# Nanobody substitutions against a ClpX-type ZB domain-containing protein

The surface covered by this nanobody was a largely hydrophobic, helical face of a ClpX-type ZB domain-containing protein, bordered by loops, short strands and several glutamates. All three of the binder's CDR loops met it, along with part of the framework.

Target sequence: MASKRYSGICSGCGKKSDKLTPYLGMLLCEECLKEVEELGIKLAKAIGKVFGVEEERAVEIYRESVKEVTKLYEKYIVDEKKDVG

Starting nanobody: QVQLQESGGGLVQAGGSLRLSCAASEHSPSIFLAGWFRQAPGKEREFVAAISGSGRSTYYADSVKGRFTISRDNAKRTQYLQMSSLKPEDTAVYYCAAVIIGVEGGPLEFHLYWGQGTQVTVSS

Predicted complex (target, then binder):
Amino acid sequence: MASKRYSGICSGCGKKSDKLTPYLGMLLCEECLKEVEELGIKLAKAIGKVFGVEEERAVEIYRESVKEVTKLYEKYIVDEKKDVG
Amino acid sequence: QVQLQESGGGLVQAGGSLRLSCAASEHSPSIFLAGWFRQAPGKEREFVAAISGSGRSTYYADSVKGRFTISRDNAKRTQYLQMSSLKPEDTAVYYCAAVIIGVEGGPLEFHLYWGQGTQVTVSS
């Protein structure tokens, strides 16, 4: 589980927080993180069905994608700050 | 906006082979699933094959298992459908598709993109 905390505006509800978790290209508070992940799983299952992928596999692929993309987004933000100063 | 472009379709005799390619117009590190679908005249579009964004998992319709192979080259932003032992029943327009997860802030989004299609005709 990510241990880093970020401060800013929650991408889900718009409230200020100092305990935001990166999720894909978002920063989410605890409640929004739960809701967004639940929605993502439901959508992944539905899309998986269209692509001939059973539900459990679709969720596994979704979580794999989220993990990799979230790491890339965090790296991009850090690298951009270095370039700008 | 990601655009998908198929190539490699054409006319082939039964028992023959074709390789379809689908190139994406820009890099996307957030592909959830990519795949191929087909539509024969008078029929609904049907699933053919899928591959995970990582390329580690593949899925096939029963009608093509053992004859078709999906693969992906992420460096080239291209997915492939290798078709072998082709039958007249495989005659259709083949569409590539990709589902990309939105990476910017805002509501969670899944974006489904389709190519324009490439004709495959298998003569007896």

Residues are numbered sequentially along each chain, without an antibody numbering scheme. Every structure here, and every gain, loss or tie, was a computational estimate rather than a measurement. All substitutions were in the binder, and each variant was built from and compared with the current lead, the best design up to that point.

## Phe32Ile

Phe32Ile was predicted to worsen binding severely. In CDR1 of the starting design, Phe32 lay against target Ala44, Ile47, Ile61 and Tyr62, bridging two helices. With isoleucine, the complex could not be modelled reliably. A shorter, branched side chain may have been a poor substitute for the broad ring, and the starting design remained the current lead.

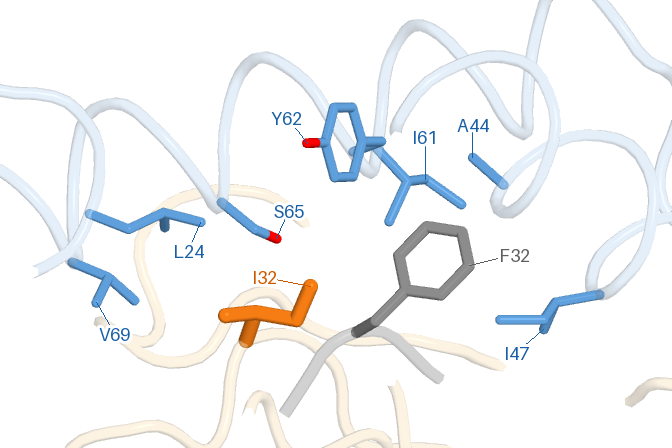
Phe32Ile near target Ala44, Ile47, Ile61 and Tyr62, with the old side chain in gray, the new one in orange and target residues in blue. Throughout, dashed lines are the polar contacts of just the one model drawn; only those that persist from model to model count as bonds in the text.

## Leu108Ile

The Leu108Ile variant's predicted engagement with the target intensified. Leu108, in CDR3, had rested on target Val36 and Leu39. Isoleucine kept both and also reached target Gly40 and Tyr62, although binder Val103 lost touch with target Val69. The two side chains are equally large and similarly hydrophobic, so the benefit probably came from shape, with the earlier branch fitting the space beside the target's glycine. This variant became the current lead.

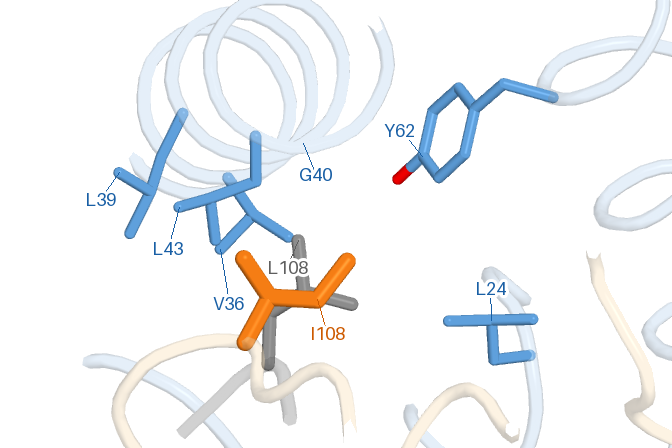
Leu108Ile beside target Val36, Leu39, Gly40 and Tyr62.

## Leu33Tyr + Ser54Arg + Gly106Ala + Phe110Gly

Checked in silico, Leu33Tyr + Ser54Arg + Gly106Ala + Phe110Gly looked like a major downgrade. In the current lead, Leu33 met target Phe51, Val53 and Ile61, Ser54 hydrogen-bonded to target Glu64, and Gly106 grazed target Ser11 and Met26. Phe110 covered target Leu43, Ala44, Ile47 and Tyr62. The variant gave no trustworthy binding geometry and was dropped. Removing the ring at 110 could have left a hydrophobic cavity, but its effect was not separated from the others.

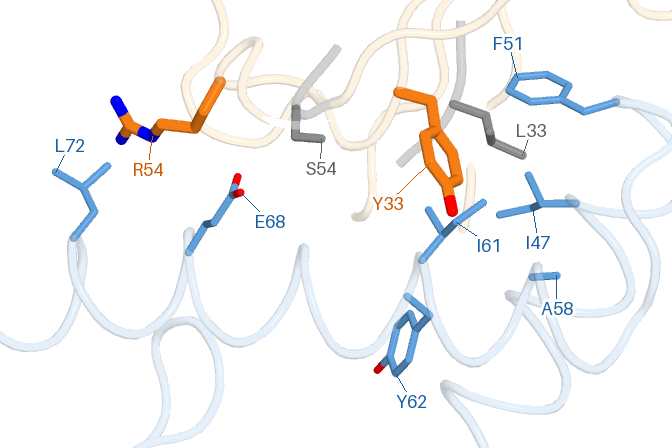
Leu33Tyr and Ser54Arg with target Phe51, Ile61 and Glu68.

## Ser30Tyr + Leu33Asp + Ile108Val + Leu112Met

Against the current lead, Ser30Tyr + Leu33Asp + Ile108Val + Leu112Met lost heavily on predicted binding. Ser30 had touched target Val69, Leu33 and Leu112 had both leaned on target Phe51, and Ile108 had sat beside target Gly40. The variant's placement was too uncertain to show new contacts. Burying an aspartate among nonpolar side chains is generally costly and may have contributed, as may the shorter reach of valine. None was kept.

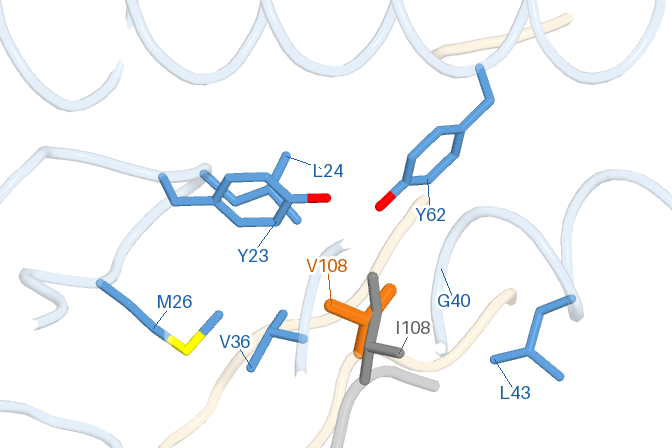
Ile108Val near target Val36, Gly40, Leu43 and Tyr62.

## Phe32His + Tyr59Arg + Val99Leu + Phe110Arg

When introduced into this binder, Phe32His + Tyr59Arg + Val99Leu + Phe110Arg greatly impaired modelled binding. Both phenylalanines and Val99 had surrounded target Ile47, while Tyr59 in CDR2 lay over target Val53 and Ile61. No dependable complex emerged, and the set was discarded. Exchanging aromatic side chains for more polar or charged ones plausibly suited this oily surface badly.

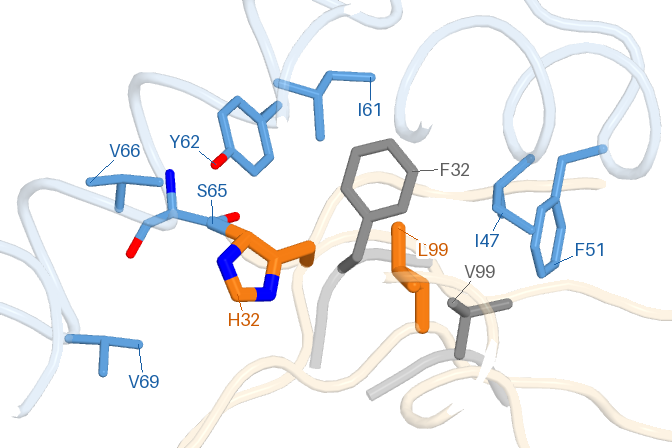
Phe32His and Val99Leu with target Ile47, Phe51, Ile61 and Tyr62.

## Ile100Glu

Ile100Glu was predicted to leave binding about where it was. Neither isoleucine nor glutamate at this CDR3 position made a persistent contact with the target, which probably explains why such a large change in chemistry mattered so little. The current lead kept Ile100.

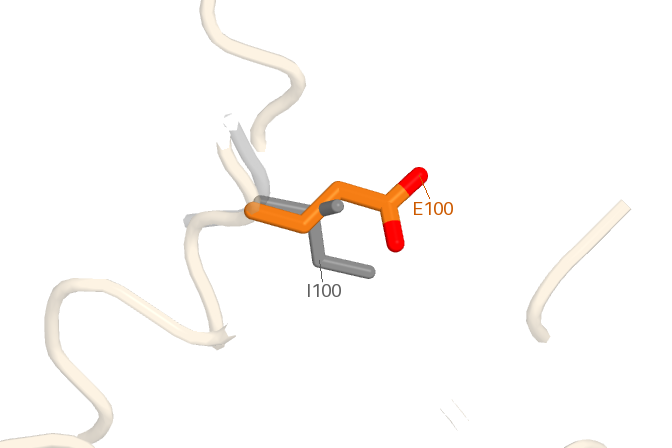
Ile100Glu, with no target residue close enough to be drawn.

## Ser30Val + Tyr59Ile + Ala97Ser + Ile101Asp

With Ser30Val + Tyr59Ile + Ala97Ser + Ile101Asp, computed engagement with the target faded sharply. Ser30 and Tyr59 had touched target Val69 and the Val53 and Ile61 patch, respectively. Ala97 had adjoined target Phe51, and Ile101 had nestled against target Leu24 and Tyr62. The variant could not be positioned with any certainty and was set aside. Added polarity at 97 and 101 was one possible cause, and the loss of the ring at 59 another.

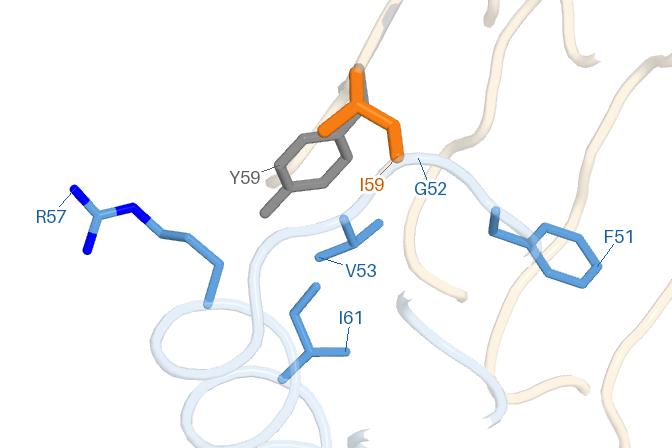
Tyr59Ile laid onto the earlier design's pose, near target Val53, Arg57 and Ile61.

## Pro29Val + Ala97Gly + Val99Ile + Ile108Pro

In silico, Pro29Val + Ala97Gly + Val99Ile + Ile108Pro came out as a steep downgrade. Pro29 had contacted target Leu72, Ala97 and Val99 had flanked target Phe51, and Ile108 had spanned target Val36 to Tyr62. No credible arrangement was found for the variant. Glycine loosens a backbone and proline restricts it, so altered loop shapes may have compounded any lost packing. The current lead was unchanged.

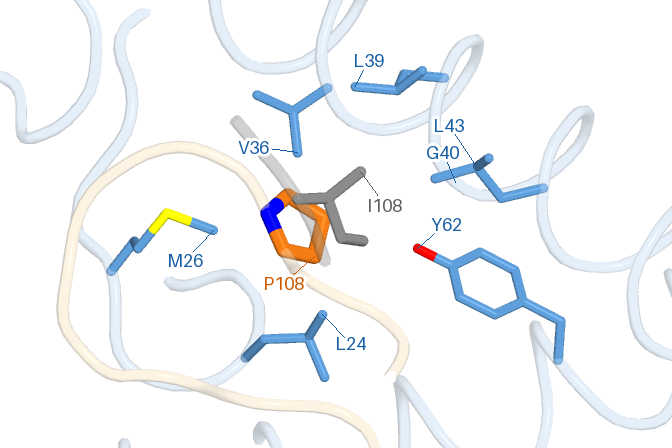
Ile108Pro beside target Val36, Leu39, Gly40 and Tyr62.

## Ser54Asn + Val99Ile + Gly105Ser + Phe110Leu

Ser54Asn + Val99Ile + Gly105Ser + Phe110Leu fell far behind the current lead in predicted binding. The hydrogen bond from position 54 moved from target Glu64 to Glu68, and Ile99 kept valine's contacts with target Ile47 and Phe51. Ser105 brushed target Met26 but no longer Ser11. Leu110 retained target Leu43 while losing Ala44, Ile47 and Tyr62. That shrunken footprint suggested that leucine could not stand in for the ring, though it was not tested alone. The set was not carried forward.

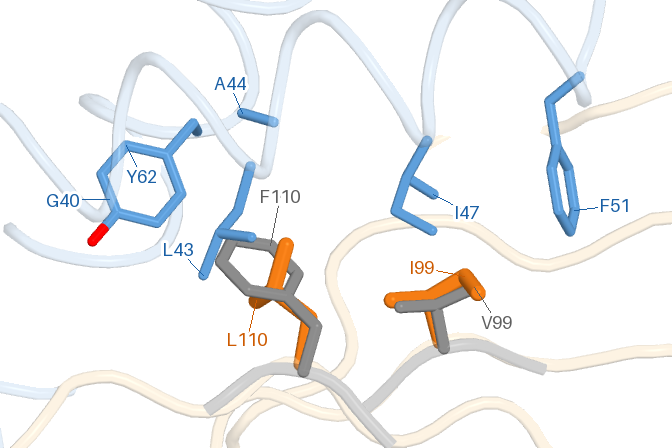
Phe110Leu and Val99Ile with target Leu43, Ile47, Phe51 and Tyr62.

## Phe32Tyr + Ala50Phe + Tyr59Pro + Ala97Val

Introducing Phe32Tyr + Ala50Phe + Tyr59Pro + Ala97Val badly weakened predicted binding. Ala50 and Ala97 had both sat directly against target Phe51, so larger side chains may have crowded it. The variant also added a hydroxyl to the ring at 32 and removed the ring at 59, both of which had met target Ile61. Without a reliable model, these explanations could not be told apart. All four substitutions were dropped.

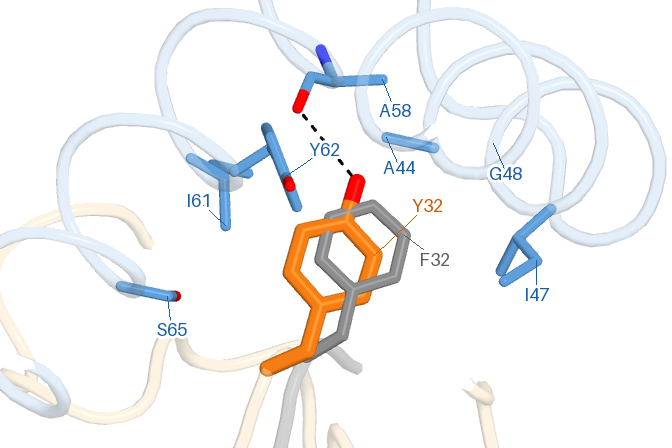
Phe32Tyr among target Ala44, Ile47, Ile61 and Tyr62.

## Ala34Ser + Val103His + Pro107Leu + Glu109Val

Ala34Ser + Val103His + Pro107Leu + Glu109Val was predicted to improve binding. Val103 had formed a backbone-to-backbone hydrogen bond with target Gly25 and touched target Tyr73. His103 also bonded to the Gly25 backbone, but lay against target Gly25 and Met26 instead. Leu107 brushed target Met26, where proline had made no lasting contact. Position 34 only grazed target Phe51 before and after, and position 109 stayed clear of the target.

Elsewhere, binder Ile31 gained a backbone hydrogen bond to target Ser65. A closer fit along the target's Gly25 loop may have helped, although no one substitution could be credited. All four entered the current lead.

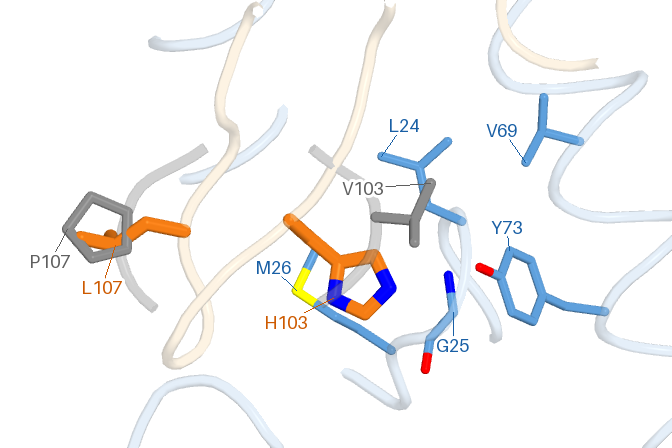
Val103His and Pro107Leu near target Leu24, Gly25, Met26 and Tyr73.

## Ile31Asn + Ile100Glu + Gly102Asp + Leu107Asn

With Ile31Asn + Ile100Glu + Gly102Asp + Leu107Asn, modelled engagement with the target grew stronger. Gly102 had only skimmed target Leu24, whereas Asp102 hydrogen-bonded to target Tyr73, whose hydroxyl is a natural partner for a carboxylate. Binder His103 now also rested against that tyrosine. Asn107 lightly touched target Val36 and Leu39 as well as Met26. Position 31 traded its hydrogen bond to target Ser65 for a faint contact, and Glu100 again had no steady partner.

The new interactions with target Tyr73 offered a plausible explanation, but Gly102Asp was never isolated. This variant became the current lead.

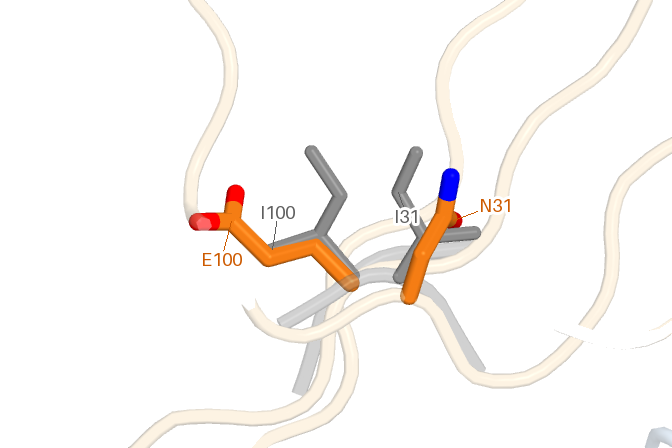
Ile31Asn and Ile100Glu, with no target residue near enough to be shown.

## Phe32Leu + Ser57Tyr + Ile101Val + Asp102Thr

Evaluated computationally, Phe32Leu + Ser57Tyr + Ile101Val + Asp102Thr looked like a severe downgrade. Leu32 kept target Ile61 and Tyr62 but lost Ala44 and Ile47. Val101 only grazed isoleucine's partners, target Leu24 and Tyr62, and Thr102 lacked the hydrogen bond to target Tyr73. Binder His103 also left that tyrosine, while binder Ile108 exchanged target Leu24 and Leu39 for Tyr23.

Where Ser57 had just reached target Arg57, the new tyrosine lay along target Arg57, Glu60 and Ile61 and hydrogen-bonded to Glu60. These additions apparently did not offset the losses, and the variant was rejected.

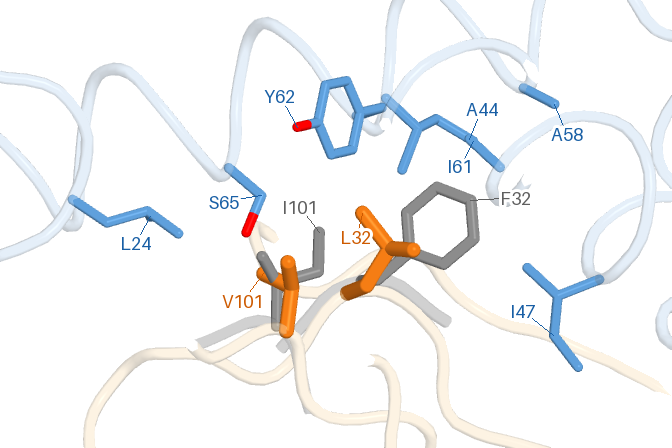
Phe32Leu and Ile101Val with target Leu24, Ala44, Ile47, Ile61 and Tyr62.

## Leu112Ile

Against the current lead, Leu112Ile roughly tied on predicted binding. The contact from this CDR3 position shifted from target Phe51 to Ile47, probably an even trade between neighbouring hydrophobic partners. Leu112 was retained.

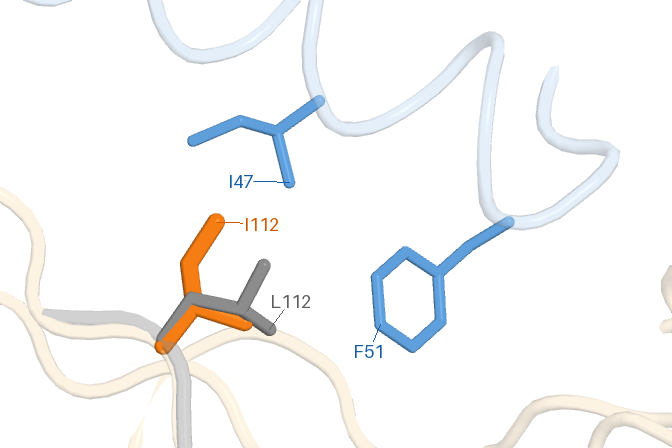
Leu112Ile next to target Ile47 and Phe51.

## Phe32Tyr + Leu33Gln + Ser52Asn + Phe110Tyr

Phe32Tyr + Leu33Gln + Ser52Asn + Phe110Tyr substantially impaired computed binding. The phenylalanines had shared target Ala44, Ile47 and Tyr62, Leu33 had met target Phe51 and Val53, and Ser52 had abutted target Ile61. The variant yielded no convincing complex and was not kept. Although both rings were preserved, the added hydroxyls and amides may have lacked room or hydrogen-bond partners on this nonpolar surface.

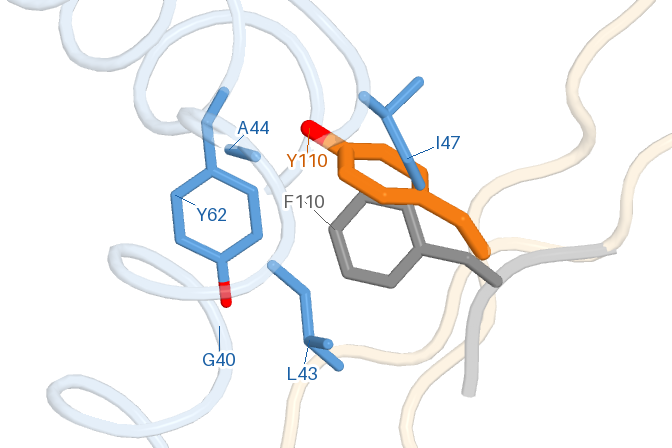
Phe110Tyr laid onto the earlier design's pose, beside target Leu43, Ala44, Ile47 and Tyr62.

## Leu33Ile + Ser57Gly + Ile101Met + Phe110Gln

Leu33Ile + Ser57Gly + Ile101Met + Phe110Gln was predicted to make binding much worse. Ile33 kept target Phe51 but lost Val53, Gly57 gave up a light touch on target Arg57, and Met101 kept target Tyr62 but lost Leu24. Gln110 merely skimmed target Leu43 and Ile47, and binder Ile108 came away from target Leu39 and Tyr62. Binder Arg56 gained a salt bridge to target Glu68, seemingly too little to repay the lost hydrophobic contact. The current lead stayed in place.

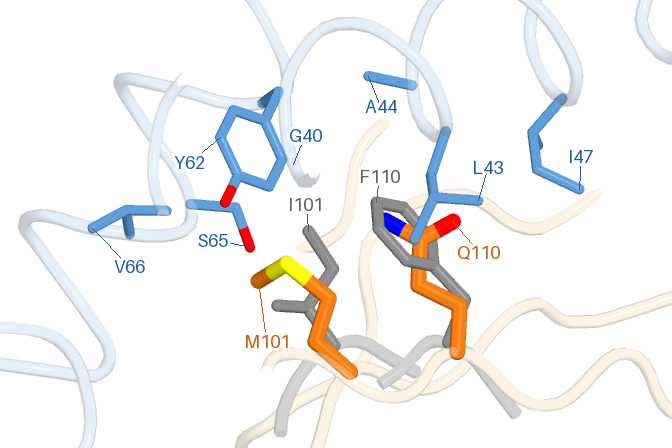
Ile101Met and Phe110Gln near target Leu43, Ile47 and Tyr62.

## Phe32Thr

The Phe32Thr variant's predicted engagement with the target weakened. Threonine touched target Ser65 in place of Ala44, Ile47, Ile61 and Tyr62. Binder Ile101 picked up target Ser65 and Val66, while binder Ile108 lost target Leu24. As with isoleucine at 32, a smaller side chain probably failed to fill the ring's place. The contacts did not explain why threonine's penalty was milder, and the two were tried in different leads. Phe32 was kept.

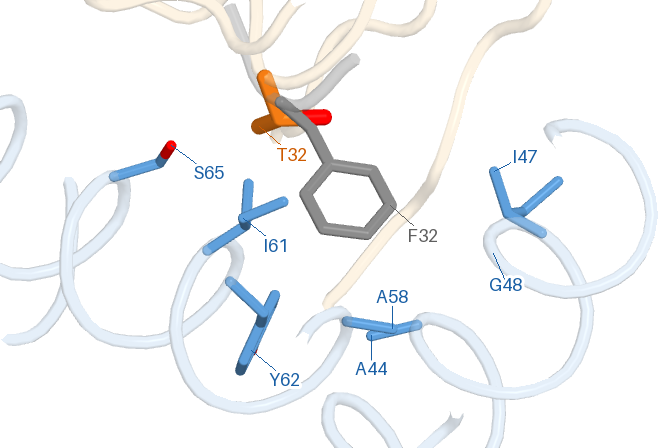
Phe32Thr with target Ala44, Ile47, Ile61, Tyr62 and Ser65.

## The resulting design

The best design overall was the lead produced by Ile31Asn + Ile100Glu + Gly102Asp + Leu107Asn. Relative to the start, it carried Ile31Asn + Ala34Ser + Ile100Glu + Gly102Asp + Val103His + Pro107Asn + Leu108Ile + Glu109Val. It was predicted to bind far better than the starting nanobody, and its interface was modelled with confidence.

Final sequence: QVQLQESGGGLVQAGGSLRLSCAASEHSPSNFLSGWFRQAPGKEREFVAAISGSGRSTYYADSVKGRFTISRDNAKRTQYLQMSSLKPEDTAVYYCAAVEIDHEGGNIVFHLYWGQGTQVTVSS

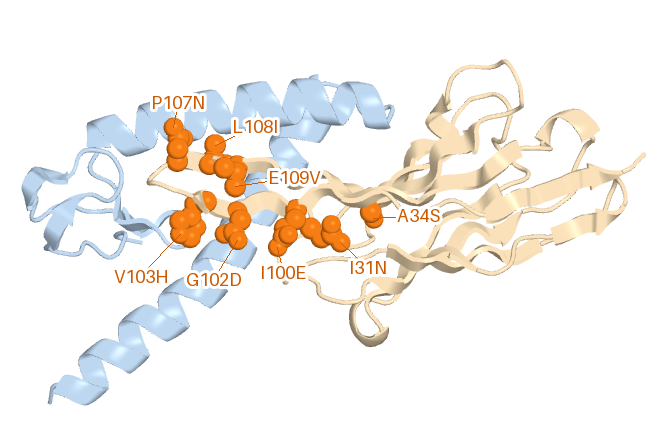
The whole final complex, with the target in pale blue, the binder in pale orange and side chains that differ from the start as orange spheres.

## What the predictions favored on this target

The predictions favored binder phenylalanines at 32 and 110, covering the target's hydrophobic patch around Ala44, Ile47 and Tyr62. The evidence was direct for Phe32, while Phe110 was only replaced in combinations, all of which fared much worse. Beside target Gly40, isoleucine was preferred to leucine at binder position 108.

Target Phe51 was enclosed by binder Leu33, Ala50, Ala97, Val99 and Leu112, together with framework Phe37 and Phe47, which were never varied. Isoleucine served about equally well at 112. Binder Tyr59 covered target Val53 and Ile61, and binder Ile101 met target Leu24 and Tyr62.

Polar side chains fitted at the rim, where the best design paired binder Asp102 with target Tyr73, binder His103 with the target Gly25 backbone, and binder Arg56 with target Glu64. The predictions argued against shrinking Phe32 and, less directly, against losing the ring at 110, bringing charged or polar groups into the hydrophobic centre, or enlarging the alanines beside target Phe51.